Student: What is the target, and where is its site?

Tutor: It is a chemotaxis signal transduction protein, or possibly one domain of it. The site spans a helix near the C-terminus and neighboring strands and loops.

Student: The target sequence is MPTSAAVQPPPWCLFRSDSRPFAVALEAVAEVVQADRLIRLAHCPPQILGLCTVRRDIVPVLSLNPGASGVEPETSVVVLVLRSDQGMWGIRIDREGTAVSDGVLNASAQGEPASGGAEVVGSVQRGDLAHAVINPDRTWRNVRALVEAWYQR

The starting design, a 79-residue minibinder, is MPEYDISLINSIKNNYFFIIIAKNALKTEEEREEFREHVIEVVKVKMAKLGSSPEEQEEEIEDVKEALEELFKEIEAEQ

How is each swap in the binder judged?

Tutor: Every structure and every effect on binding here is computed, not measured. Each mutant is compared with the parent, the best design so far. The starting design has no reliable predicted pose.

Student: What do Tyr16→Pro and Lys46→Met do together?

Tutor: They come out ahead in the prediction and enter the parent. A pose emerges, with Pro16 in the binder's second helix against target Arg144, and Met46 in its third against target Thr53 and Arg56. Removing a positive charge beside an arginine may help, but neither swap can be credited alone.

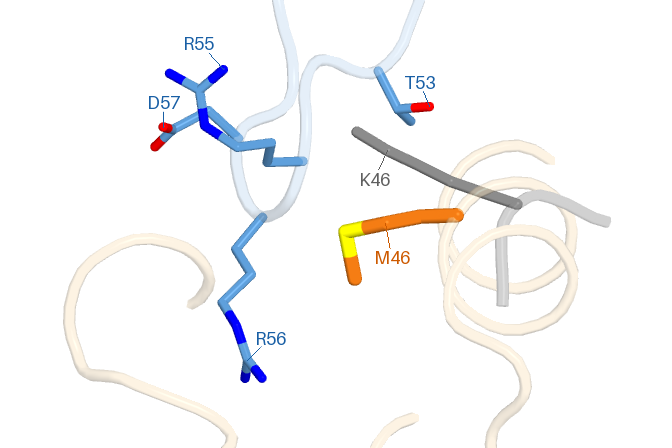
Lys46→Met near target Thr53, Arg56 and Asp57, with the old binder laid onto the new pose, the old side chain gray, the new one orange and target residues blue. Throughout, dashed lines are the polar contacts of just the one model drawn; only those that persist from model to model count as bonds in the text.

Student: What about Ile20→His?

Tutor: It is computed to be unfavorable. Ile20, on the second helix, lies against target Glu148 and Tyr151, whereas the mutant has no dependable pose. A polar ring probably suits that surface less than a branched hydrocarbon.

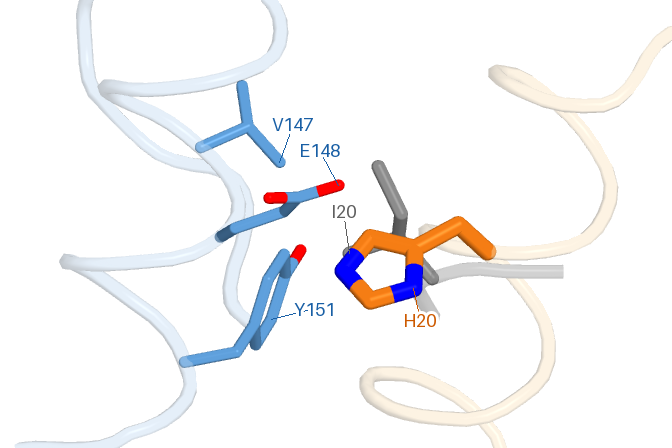
Ile20→His beside target Val147, Glu148 and Tyr151.

Student: And Asn24→Trp, one turn along?

Tutor: This comes out behind in the prediction. Asn24 rests on target Tyr151, and with tryptophan the binder can no longer be placed with confidence. The large ring may be hard to accommodate.

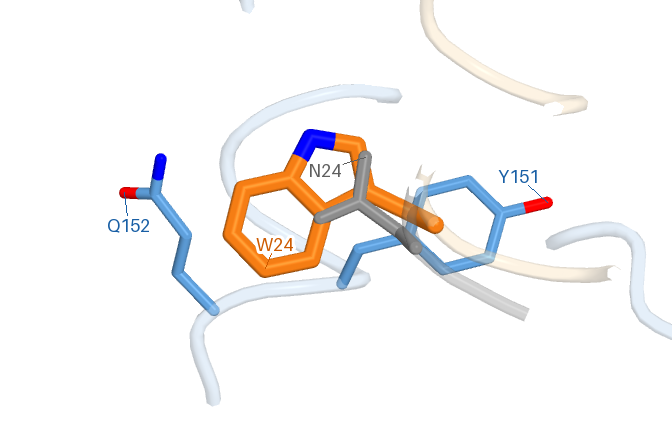
Asn24→Trp near target Tyr151 and Gln152, with the mutant laid onto the parent's pose.

Student: How does Ile12→Leu fare in the first helix?

Tutor: It is computed to be about neutral, so the parent stays. Both side chains touch target Ile58, as suits two similar hydrophobic residues. Elsewhere, binder Ile21 gains target Ile48 while binder Ile20 loses target Tyr151.

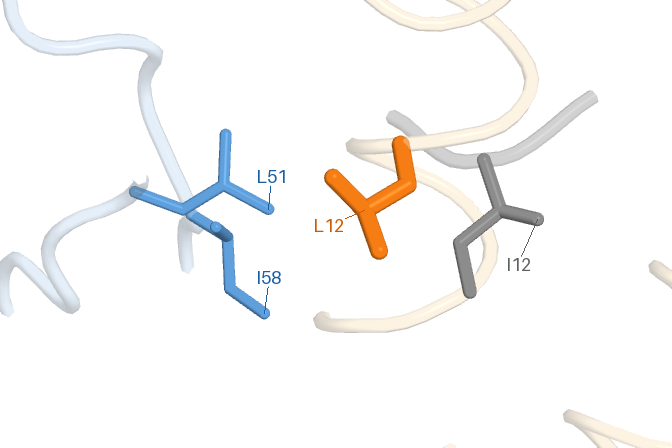
Ile12→Leu beside target Leu51 and Ile58.

Student: What happens with Val42→Ala in the third helix?

Tutor: That is expected to enhance affinity, and it is carried forward. Valine touches target Ile39, Leu51, Thr53 and Ile58; alanine keeps all but Thr53. The smaller group may let the helix settle better, since binder His38 now reaches target Arg40, and binder Leu26 and Glu34 engage target His43.

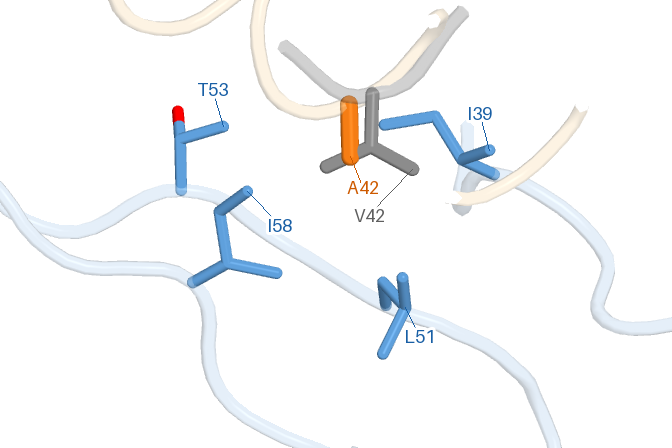
Val42→Ala among target Ile39, Leu51, Thr53 and Ile58.

Student: What of Tyr4→Gln with His38→Trp?

Tutor: The pair is computed to be unfavorable. Position 4 has no lasting contact either way. His38 hydrogen-bonds to the target backbone at Arg40 and Ala42, while tryptophan bonds to the Arg37 backbone and spreads toward Leu51 and Ile58. The pose shifts and binder Pro16 leaves target Trp140 and Arg144, so the bulky ring may gain local packing at the second helix's expense.

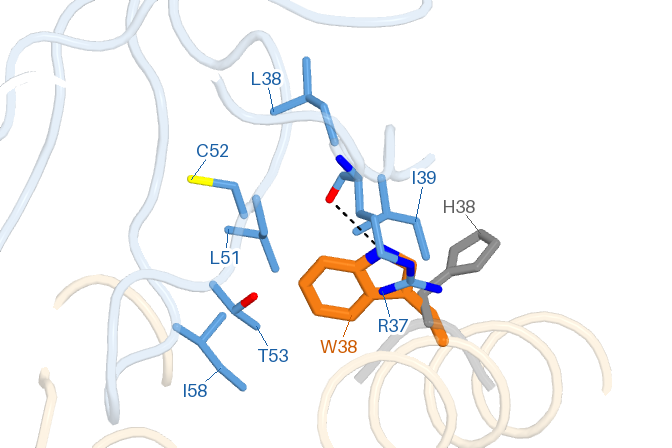
His38→Trp near target Arg37, Ile39, Leu51 and Ile58, with the old binder laid onto the new pose.

Student: And Asn24→Asp?

Tutor: It comes out far behind in the prediction. Aspartate still touches target Tyr151, but binder Phe17 loses target Leu62, Val143 and Arg144. The shape hardly changes, so I suspect the new charge, perhaps because target Glu148 is a turn from Tyr151.

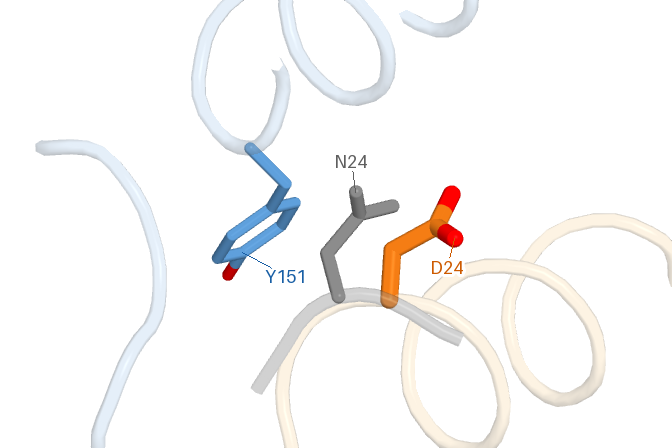
Asn24→Asp against target Tyr151.

Student: Suppose Ile20→Thr, Glu31→Asp, Ala42→Arg and Lys49→Arg come together?

Tutor: They are expected to reduce affinity greatly. The pose moves, Thr20 only grazes the target helix, and Asp31 only grazes target His43. Arg42 puts a positive charge near target Arg37, where alanine had hydrophobic neighbors. Arg49 trades a hydrogen bond to target Thr53 for a salt bridge with Asp36. Repulsion and weaker packing are both plausible causes.

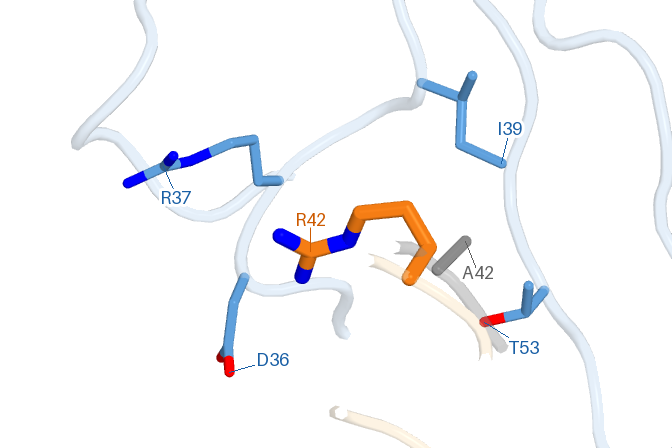
Ala42→Arg near target Asp36, Arg37 and Ile39, with the old binder laid onto the new pose.

Student: How about Tyr4→Phe, Ile20→Met, Leu26→Arg and Glu41→Asp?

Tutor: This mutant is computed to be strongly unfavorable. Phe4 gains target Arg56, and Met20 trades target Tyr151 for Arg144 and Val147. Arg26, in the binder's loop, drops leucine's contact with target His43. Asp41 loses glutamate's salt bridge to target Arg37, perhaps because it is too short. The blame cannot be divided.

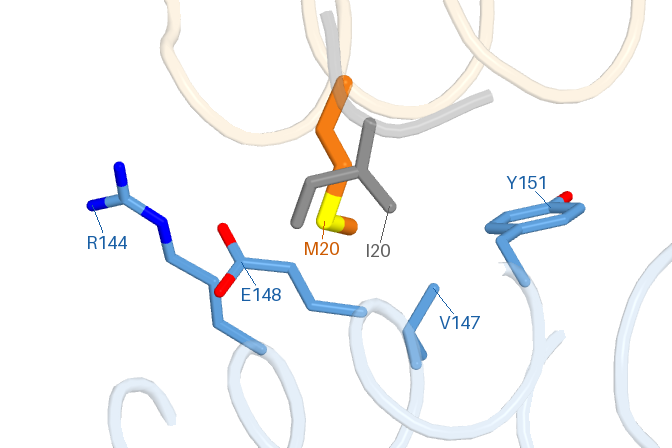
Ile20→Met beside target Arg144, Val147, Glu148 and Tyr151.

Student: What do Phe18→Tyr and Ile21→Val do in the second helix?

Tutor: In the prediction, they come out behind. Tyr18 keeps target Leu51 and adds a hydrogen bond to the target's Ile58 backbone, but Val21 only brushes target Cys44, which isoleucine packs against. The new bond may not repay the looser packing.

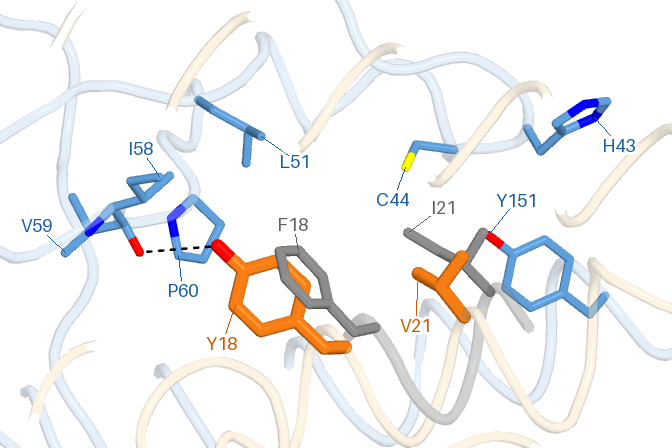
Ile21→Val and Phe18→Tyr near target Cys44, Leu51, Ile58 and Tyr151.

Student: And Ser11→Ile in the first helix?

Tutor: A large reduction in affinity is expected. Serine's hydrogen bond to target Asp57 gives way to packing on Ile58, and binder Ala25 and Leu26 lose target His43. In this parent, isoleucine may disturb how the binder sits.

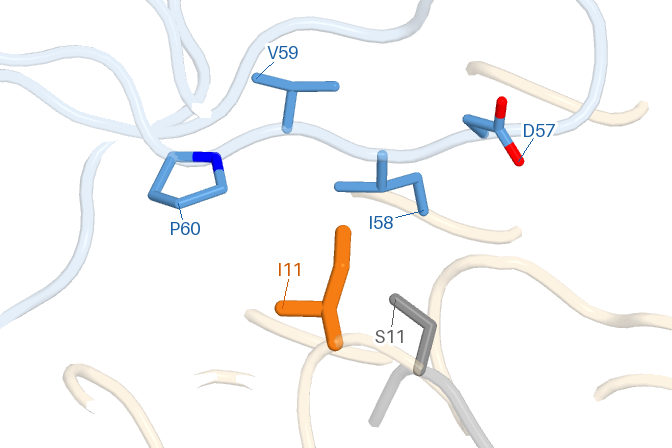
Ser11→Ile beside target Asp57 and Ile58.

Student: What about Asn24→Trp paired with Glu41→Ala?

Tutor: The prediction puts them far behind. Trp24 reaches target Gln152 as well as Tyr151, but Ala41 gives up the salt bridge to target Arg37 and the packing on target Ile39. The pose shifts too. Tryptophan is unfavorable alone, so the lost bridge need not be the whole cause.

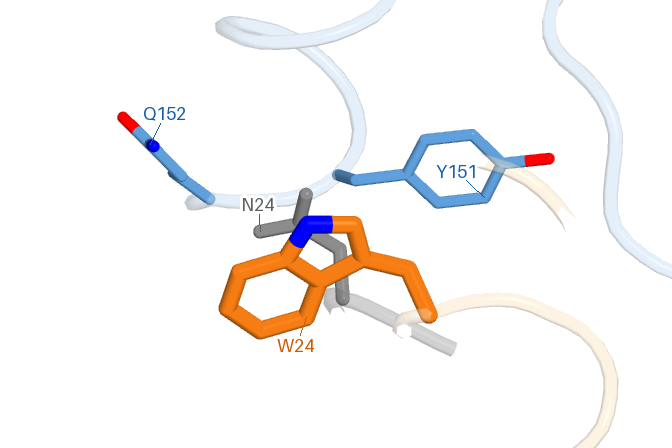
Asn24→Trp beside target Tyr151 and Gln152.

Student: What follows from Ser11→Ile, Phe17→Leu, His38→Asn and Val39→Ile?

Tutor: The set is computed to be favorable and becomes the parent. Ile11 now packs on target Asp57. Leu17 keeps target Ile48, Pro60, Trp140 and Val147 while releasing Leu62, Val143 and Arg144. The smaller Asn38 preserves histidine's hydrogen bonds to the target backbone, and binder Ile39, like valine, scarcely reaches the target. The contacts don't explain the gain, but since Ser11→Ile alone is strongly unfavorable, its companions evidently matter.

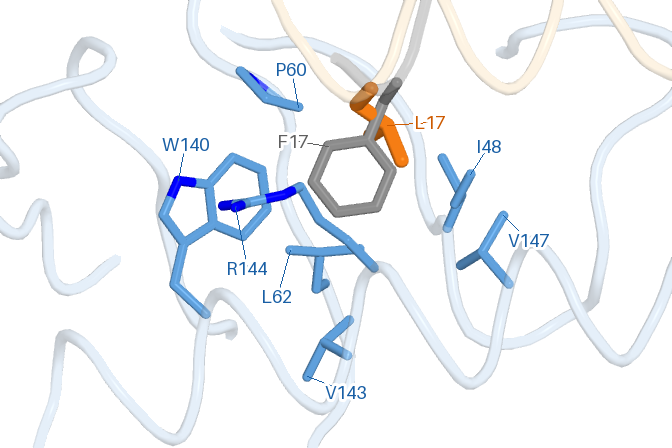
Phe17→Leu among target Ile48, Pro60, Leu62, Trp140 and Val147.

Student: How do Tyr4→Ile, Leu26→Phe, Glu31→Asp and Leu50→Ala fare?

Tutor: They are expected to reduce affinity sharply. Ile4 keeps the contact Tyr4 now makes with target Arg56, but Ala50 loses that arginine. Phe26 leaves target His43, and although Asp31 gains a hydrogen bond to that histidine, binder Glu34 loses its own. Thinner packing at both spots may be responsible.

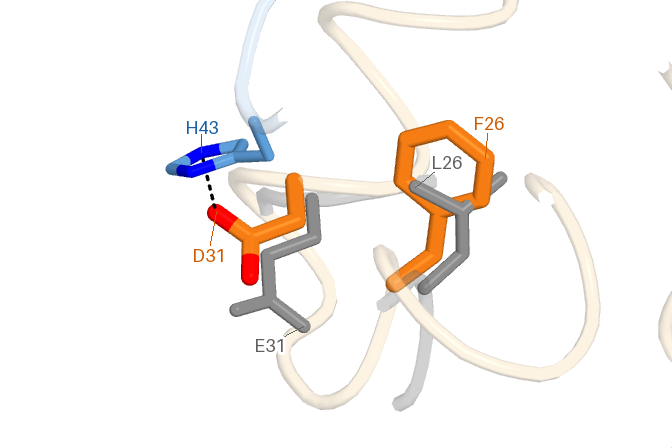
Glu31→Asp and Leu26→Phe around target His43.

Student: And Phe35→Ser in the third helix?

Tutor: It is computed to be highly unfavorable. Phe35 packs on target Leu41, and with serine no reliable pose remains. A small polar group probably cannot replace that hydrophobic contact, and the ring may also support the binder's own fold.

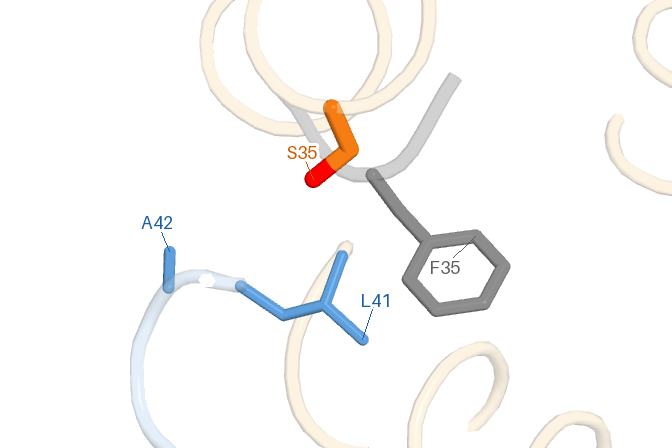
Phe35→Ser near target Leu41 and Ala42.

Student: What about Pro16→Ile, Ile20→Met, Ile21→His and Ala42→Phe?

Tutor: That mutant comes out far behind in the prediction, with no trustworthy pose. The parent's residues at these positions touch target Gln86, the target helix, Cys44, Ile48, Ile39 and Ile58. Phenylalanine may crowd a spot where alanine is preferred to valine, but no swap is isolated.

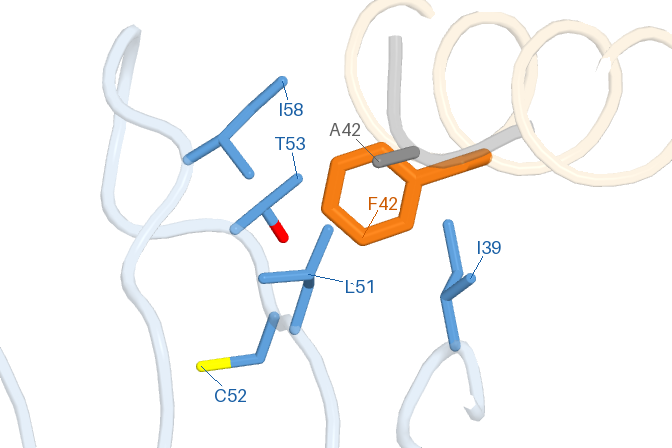
Ala42→Phe among target Ile39, Leu51, Thr53 and Ile58.

Student: And Tyr4→Gln with Ile20→Tyr?

Tutor: Affinity is expected to fall a long way. Gln4 lets go of target Arg56. Tyr20 keeps target Glu148 and Tyr151 and hydrogen-bonds to Gln152, yet binder Leu17 loses target Ile48 and Pro60. The larger ring may push the second helix out of place.

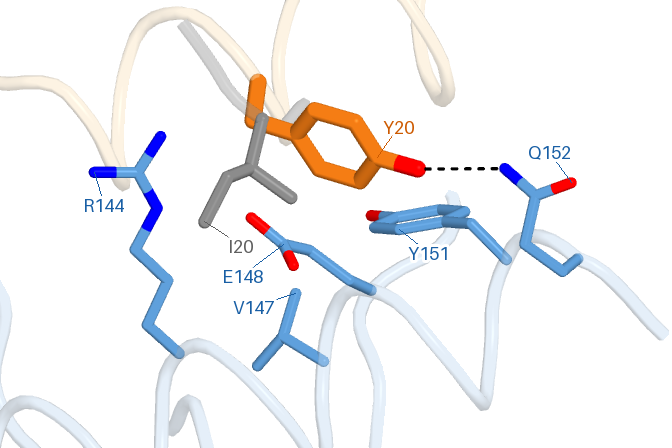
Ile20→Tyr beside target Val147, Glu148, Tyr151 and Gln152.

Student: What does Ile21→Asn do?

Tutor: It is computed to be very unfavorable. Asparagine hydrogen-bonds to target Tyr151 and the His43 backbone, but abandons isoleucine's packing on Cys44 and Ile48. Those bonds probably fail to compensate for placing an amide in a hydrophobic spot.

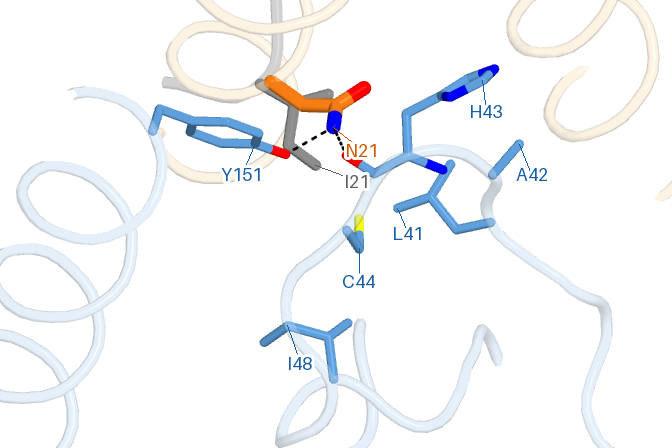
Ile21→Asn among target His43, Cys44, Ile48 and Tyr151.

Student: Which design is best overall?

Tutor: The one carrying Ser11→Ile, Tyr16→Pro, Phe17→Leu, His38→Asn, Val39→Ile, Val42→Ala and Lys46→Met. It comes out far ahead of the start in the prediction, with a confidently modelled interface.

Its sequence is MPEYDISLINIIKNNPLFIIIAKNALKTEEEREEFRENIIEAVKVMMAKLGSSPEEQEEEIEDVKEALEELFKEIEAEQ

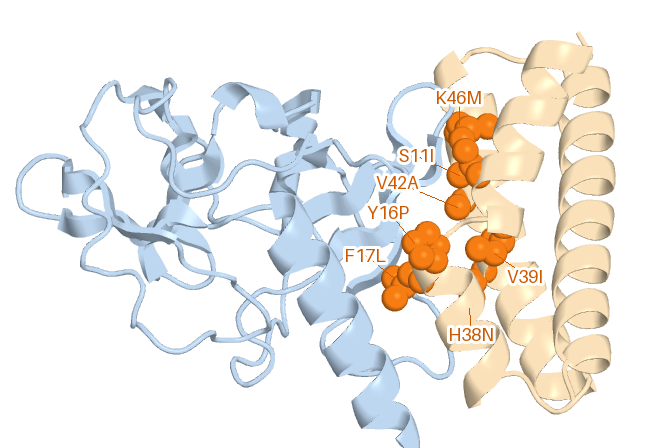
The final complex, with the target pale blue, the binder pale orange and the side chains that differ from the start as orange spheres.

Student: So what does this target want from a binder?

Tutor: The predictions favor hydrophobic packing from two helices. On the binder's second helix, Leu17 meets target Ile48, Pro60, Trp140 and Val147, Ile20 lies along the target helix, and Ile21 covers target Cys44 and Ile48. Beside target Tyr151, position 24 does best as small, neutral asparagine.

On the third helix, they favor hydrophobic Phe35 against target Leu41 and a small Ala42 against target Ile39 and Ile58. The best design also has Asn38 bonding to the target backbone, Glu41 pairing with target Arg37, Met46 on target Arg56 and Pro16 on target Arg144, though none is tested alone.

The predictions disfavor polar replacements at binder positions 20, 21 and 35, tryptophan or a negative charge at 24, and probably bulk at 38 and 42. An added hydrogen bond tends not to repay lost packing, and a swap's value can depend on the swaps around it.